Researcher: How does a small helical binder cover a surface where leucines and alanines lie among charged lysines and arginines? It has to bury nonpolar patches while leaving the charges with water or a partner. The site belongs to bacterial tRNA-(Ms[2]io[6]A)-hydroxylase.

The target sequence is: MIAYTARVRLLRSPTDPRWTDVALAELDRTLQDHAHCEKKAAASALKLVADHPERAGMVRALAKLAQEELQHFLAVLAELGRRGTPLPPDEGDPYAQALLRQVRGGPRPEDRLVDRLLVGALIEARSCERLWLLAGALPDARLRELYARLAQSEAGHERLFVDLAREVDPGADARLEALAEEEARVVAALPLLPRIH

The starting minibinder, 76 residues long, is: MSEELRRQLEMVRQAQLFLDFIEEQFEERGDNLDPKAVKKFIKKRLKEMARVGMGVKGYSDEDNDEDDDILDKLFA

Backbone model:
Amino acid sequence: MIAYTARVRLLRSPTDPRWTDVALAELDRTLQDHAHCEKKAAASALKLVADHPERAGMVRALAKLAQEELQHFLAVLAELGRRGTPLPPDEGDPYAQALLRQVRGGPRPEDRLVDRLLVGALIEARSCERLWLLAGALPDARLRELYARLAQSEAGHERLFVDLAREVDPGADARLEALAEEEARVVAALPLLPRIH
Amino acid sequence: MSEELRRQLEMVRQAQLFLDFIEEQFEERGDNLDPKAVKKFIKKRLKEMARVGMGVKGYSDEDNDEDDDILDKLFA
């Protein structure tokens, strides 16, 4: 699995290998969280479009990404349906919330935009890593193929977010290093739960 | 169909209206988007997505700080 290994550099630490066991032990809860994660990824991309409608290149790229994330959401919902598992209300995402708190405030919208894009890149990188971990470990062949397909579909999303951030601010790489260190601290501080993040 | 699933499928419908509008803008205008029209239409769709995702209770039709909180929760 080459794409997963190549993306670990954005992430400063790998997912604790015990996470995969926790996620598989409560698979329905993991699927429920995953569906909400895909929906939130789509909504986040659309929020960026709404906040920066004048950036046509970014609008085009993020609209396409949002469409892909909605398709992922619907695919995971279909799987929940096959399993007879309901979709519970979303309870939030402390991982994403902690990263979003790092987004700079202040009067410069470019600073907020760069940080939102880079936080998006890190969230996509962690999601992609964990989707590949599930694709390698799920007991059901149909689920393994679904998760591999979802992970492949998302493989380029983190690169897209980084490229967009670089277009906004040449200092994006230095900022990414700082946010990646924070991402590693955030993930290490969270308990191992049946959640994509 | 459960109530939560119904809410989430309606949220998807709103997001699709958003994406359809964006595609229409590119078809009609190329890269020369109308930022005011885009912002207005999309903010309306995002507010509706947030309302549906959070349920009907606790939502007001008037502009207020609760709308911003709902949008923030949708994204995290």

Modeller: Every structure and every effect on binding here is computed, not measured. Each design is compared with the reference, the best design so far.

Researcher: What does E4Q do in the binder's first helix?

Modeller: It is predicted to be helpful and becomes the reference. Glutamate rests against the target's L87, P88 and P89 loop, which neutral glutamine only grazes. Binder Q8 gains a hydrogen bond to target K39, but some C-terminal contacts disappear, so the cause is unclear.

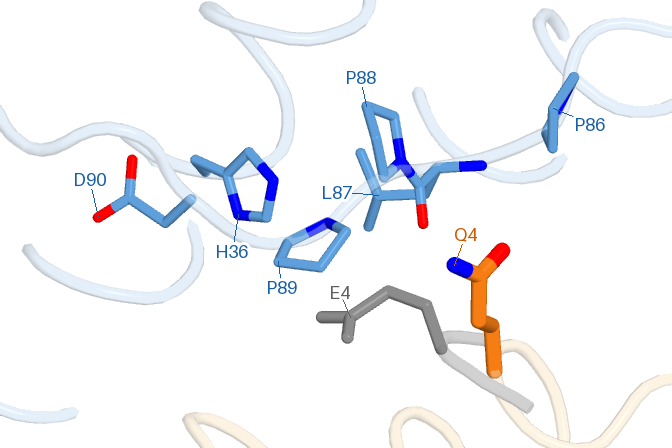
E4Q near target L87, P88 and P89, with the old side chain gray, the new orange and target residues blue. These views use one predicted model apiece and draw its polar contacts as dashes; the discussion ignores those that don't recur across predictions.

Researcher: And M54F, in the loop after the second helix?

Modeller: The prediction is that it is helpful, so it stays. Methionine touches only target K39, whereas phenylalanine also reaches K40 and A43. Its broad ring probably suits the alanine and the hydrocarbon stems of the lysines.

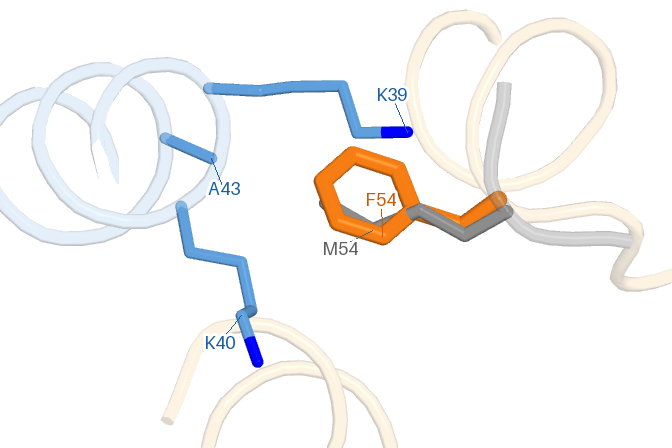
M54F beside target K39, K40 and A43.

Researcher: What about F54V?

Modeller: That is predicted to be harmful, and F54 remains. Valine keeps no lasting contact with the target. Although nonpolar, it seems too short to reach the patch the ring covers.

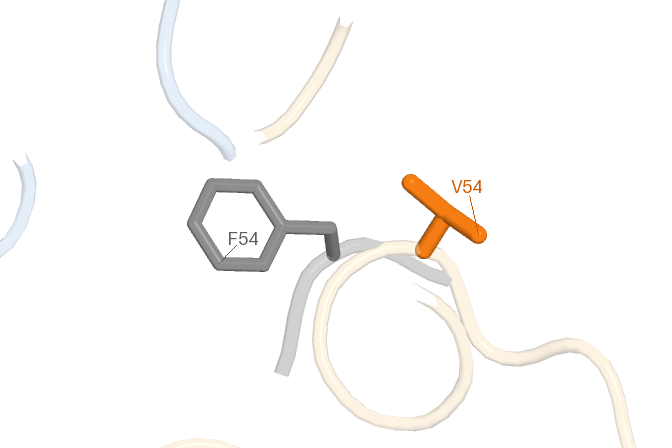
F54V, with the old binder laid onto the new pose.

Researcher: How does V12H+D72Q fare, in the first and third helices?

Modeller: The pair is predicted to be very harmful and is dropped. Binder V12 sits against target F73 and L74, while the more polar histidine meets L70 and L74. Glutamine gives up D72's salt bridges to target K47, R112 and R116. Losing that charge pairing is a plausible cause, but neither mutation is tested alone.

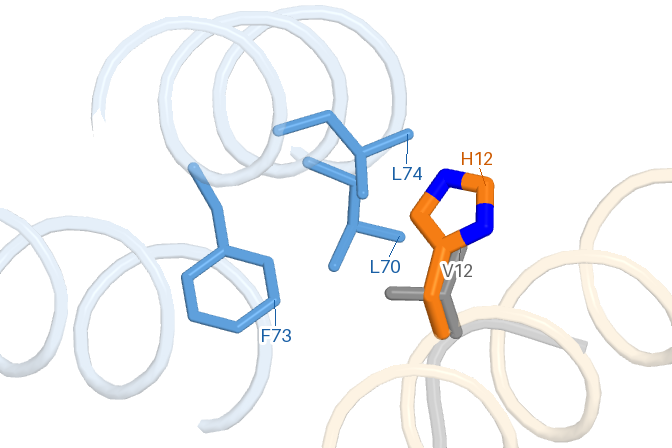
V12H among target L70, F73 and L74.

Researcher: And F54M+A76L, which also alters the C-terminus?

Modeller: This design is predicted to be harmful and is set aside. Leucine keeps alanine's backbone hydrogen bond to target K40 and adds contacts with D93, Q97 and L100, but methionine leaves the patch F54 covers. The earlier single mutation at 54 suggests that the missing ring is the cost.

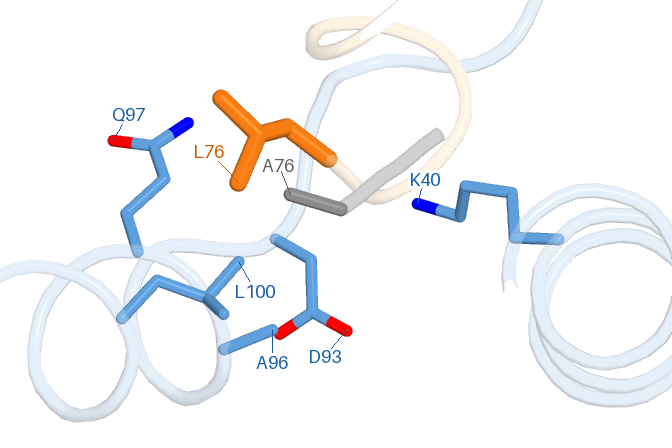
A76L with target K40, D93, Q97 and L100.

Researcher: What happens with L74A in the third helix?

Modeller: It joins the reference, being predicted to be helpful. The binder's leucine only brushes target K40, and alanine has no stable partner. Bulk appears unnecessary here, though the contacts do not explain the gain.

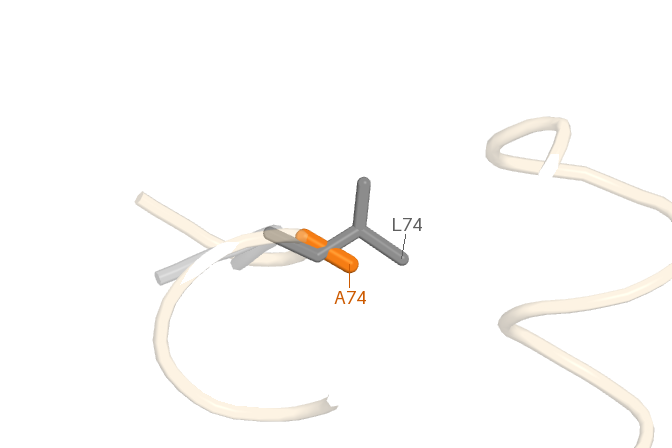
L74A, with no target residue near enough to draw.

Researcher: And F18G+E24K, both in the first helix?

Modeller: Together they are predicted to be helpful, and both carry forward. Glycine loses the ring's packing against target L46 and V49, while position 24 has no steady target contact before or after. Binder L19, I22 and F26 pick up target A66, A63 and A56 respectively, as some other contacts fade. The helix may settle differently, but neither mutation can take the credit alone.

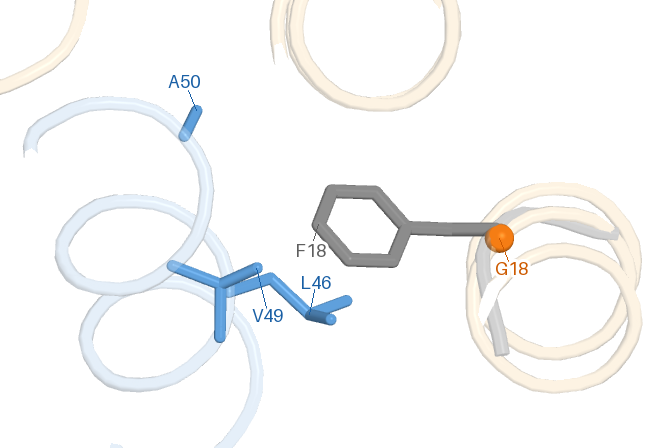
F18G beside target L46, V49 and A50.

Researcher: What of F26D+F54Q?

Modeller: The combination is predicted to be harmful, so both rings stay. In the first helix, F26 covers target A56, V59 and R60; aspartate forms a salt bridge with R60 but leaves the nonpolar pair. Glutamine at 54 merely skims target K39 and D90. Lost packing at either position could outweigh the new bridge.

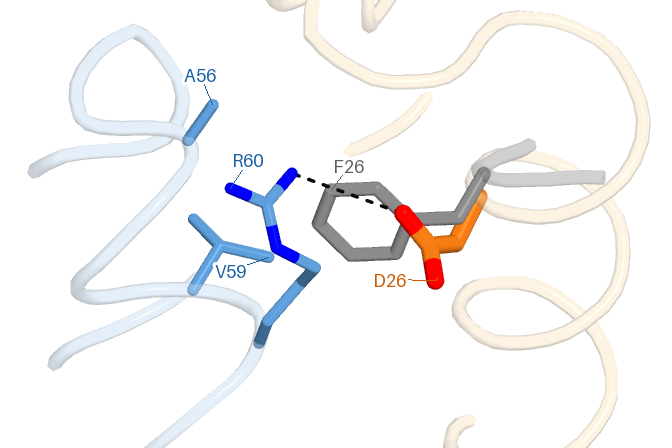
F26D with target A56, V59 and R60.

Researcher: How about L19F, along the same helix?

Modeller: It is predicted to be harmless, with no clear gain, so the reference stands. Leucine contacts target L46, A63, A66 and Q67, and phenylalanine trades A63 for L70. This largely nonpolar patch apparently accepts either shape.

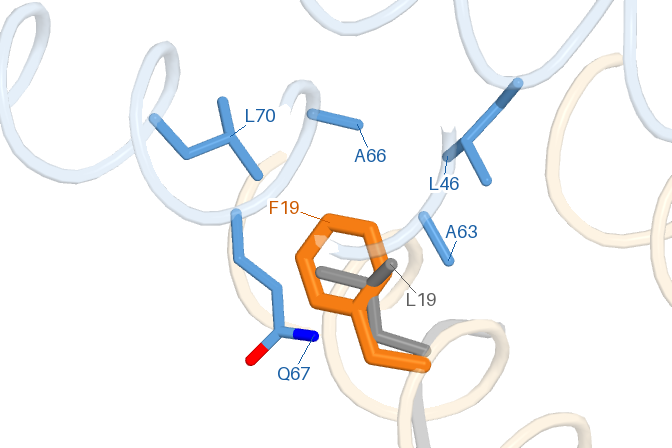
L19F among target L46, A63, A66, Q67 and L70.

Researcher: And D72E+A76Y, toward the C-terminus?

Modeller: Predicted to be neutral, the pair is not kept. Glutamate retains the bridges to target R112 and R116, loses K47 and touches L100. Tyrosine keeps the backbone bond to target K40 and adds packing against S44, A96, L100 and I123. Extra contact need not improve a design.

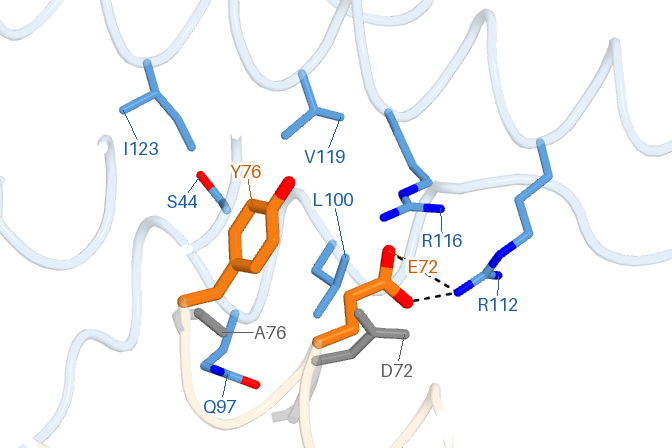
D72E+A76Y near target S44, L100, R112, R116 and I123.

Researcher: What does F54D do?

Modeller: Aspartate is predicted to be harmful and is rejected. An acid might be expected to pair with target K39 or K40, yet it holds neither. The neighbouring binder G53 also loses its backbone hydrogen bond to target K39.

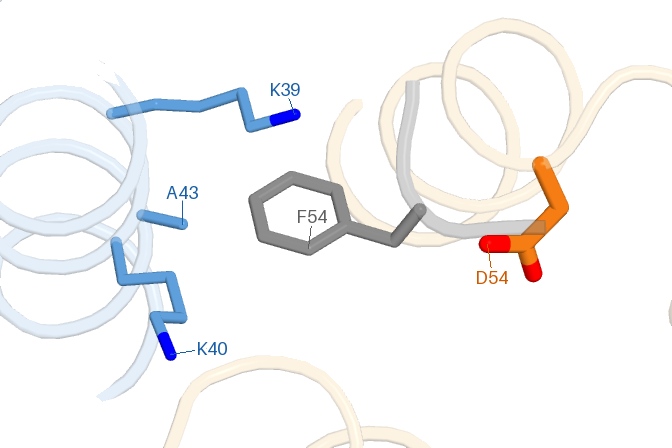
F54D with target K39, K40 and A43.

Researcher: And F54S?

Modeller: This too is predicted to be harmful, leaving the reference unchanged. Serine replaces none of the ring's contacts, probably being too small and polar, and binder G53 again loses its bond.

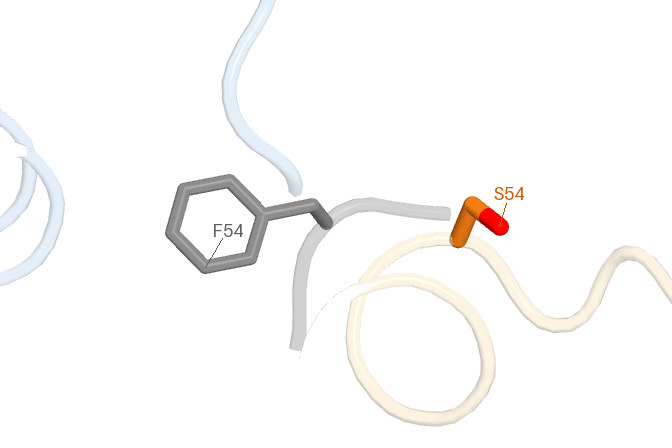
F54S, with the old binder superimposed on the new pose.

Researcher: What about L46P in the binder's second helix?

Modeller: Proline is predicted to be harmful and is discarded. The binder's leucine lies against target L46 and K47, while proline holds neither, and binder M49 loses target A43 and L46. Lacking a backbone amide hydrogen, proline may distort this helix.

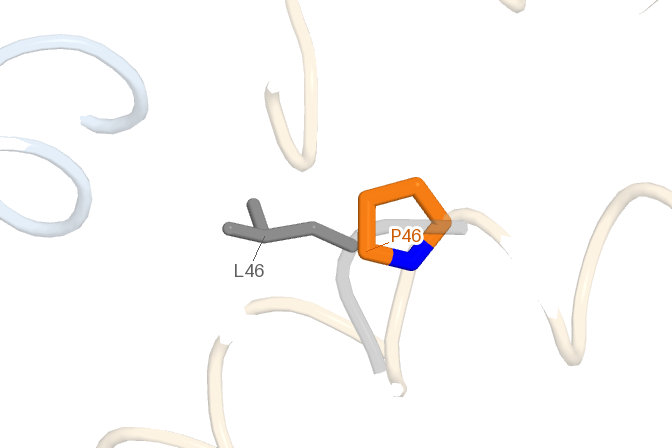
Binder L46P, with the old binder overlaid on the new pose.

Researcher: And L46I?

Modeller: That mutation is predicted to be harmless, though leucine stays. Isoleucine preserves the contacts with target L46 and K47, suggesting that a nonpolar side chain of similar size suffices.

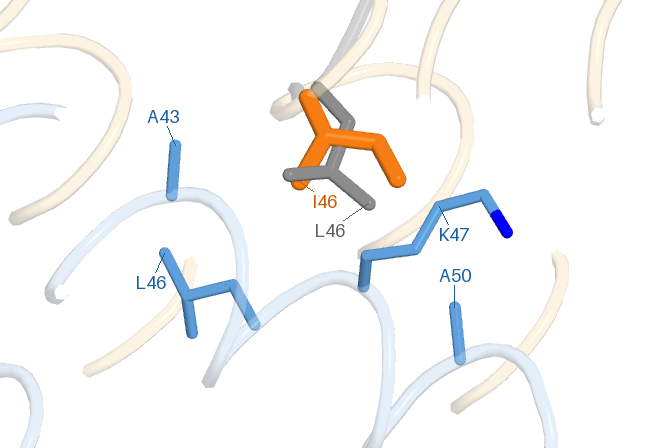
Binder L46I beside target A43, L46, K47 and A50.

Researcher: What does the reversal Q4E do?

Modeller: It is predicted to be neutral, and Q4 remains. In the current reference, glutamine donates a hydrogen bond to the backbone of target L87, which glutamate only grazes. Glutamine's earlier advantage may therefore depend on the rest of the binder.

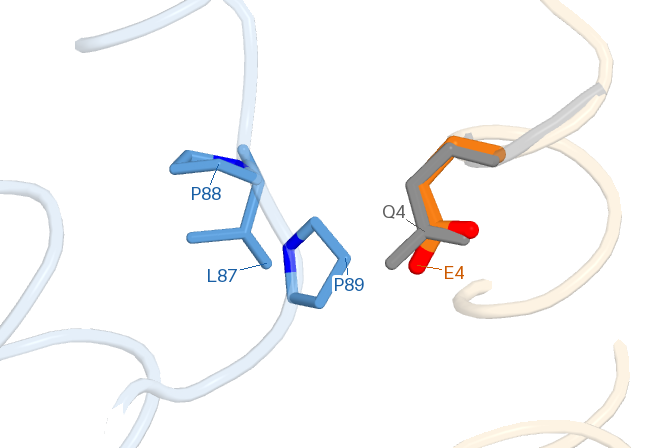
Q4E near target L87, P88 and P89.

Researcher: And L33M, in the loop after the first helix?

Modeller: Methionine is predicted to be harmless but no better, so it is not adopted. Both side chains rest on target A56 and V59, consistent with their similar size and nonpolar character.

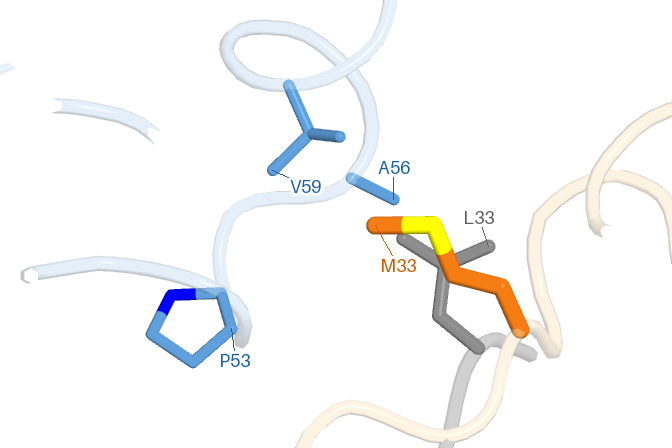
L33M with target P53, A56 and V59.

Researcher: How does F54N fare?

Modeller: It is predicted to be harmful, and the reference holds. Asparagine just brushes target K39, leaving K40 and A43, and binder G53 loses its hydrogen bond. A short amide seems a poor substitute for the ring's nonpolar face.

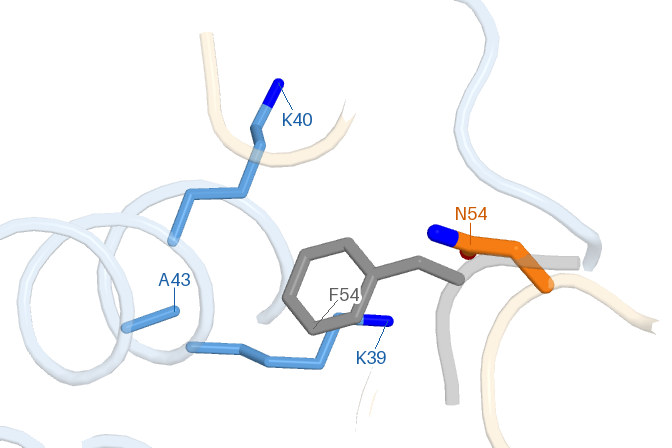
F54N beside target K39, K40 and A43.

Researcher: Which design is best overall?

Modeller: The one carrying E4Q+F18G+E24K+M54F+L74A. It is predicted to be far better than the start, with a confidently modelled interface.

Its sequence is: MSEQLRRQLEMVRQAQLGLDFIEKQFEERGDNLDPKAVKKFIKKRLKEMARVGFGVKGYSDEDNDEDDDILDKAFA

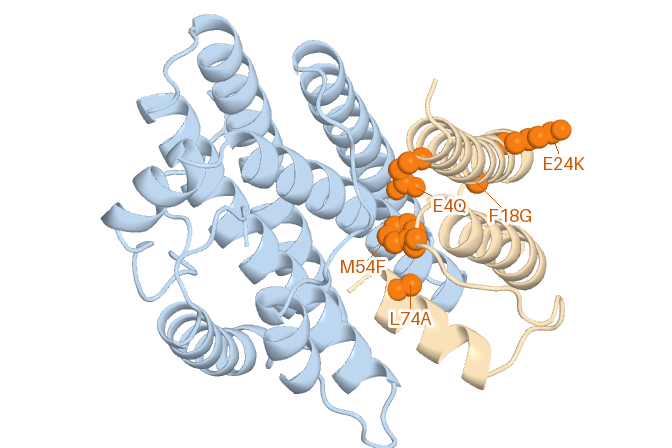
The final complex, with the target pale blue, the binder pale orange and side chains that differ from the start as orange spheres.

Researcher: So what does this target want from a binder?

Modeller: The predictions most clearly favor phenylalanine at binder position 54, across target K39, K40 and A43. They accept leucine or isoleucine at binder 46, leucine or phenylalanine at 19, and leucine or methionine at 33, all providing nonpolar packing. They also favor keeping binder V12 and F26 on nonpolar patches and an acid at 72 facing target R112 and R116, although that evidence comes from paired mutations.

Elsewhere in the binder they favor alanine at 74, G18 together with K24, and, less consistently, glutamine at 4. They disfavor smaller or polar side chains at 54, proline at 46 and, above all, histidine at 12 combined with loss of the charge at 72.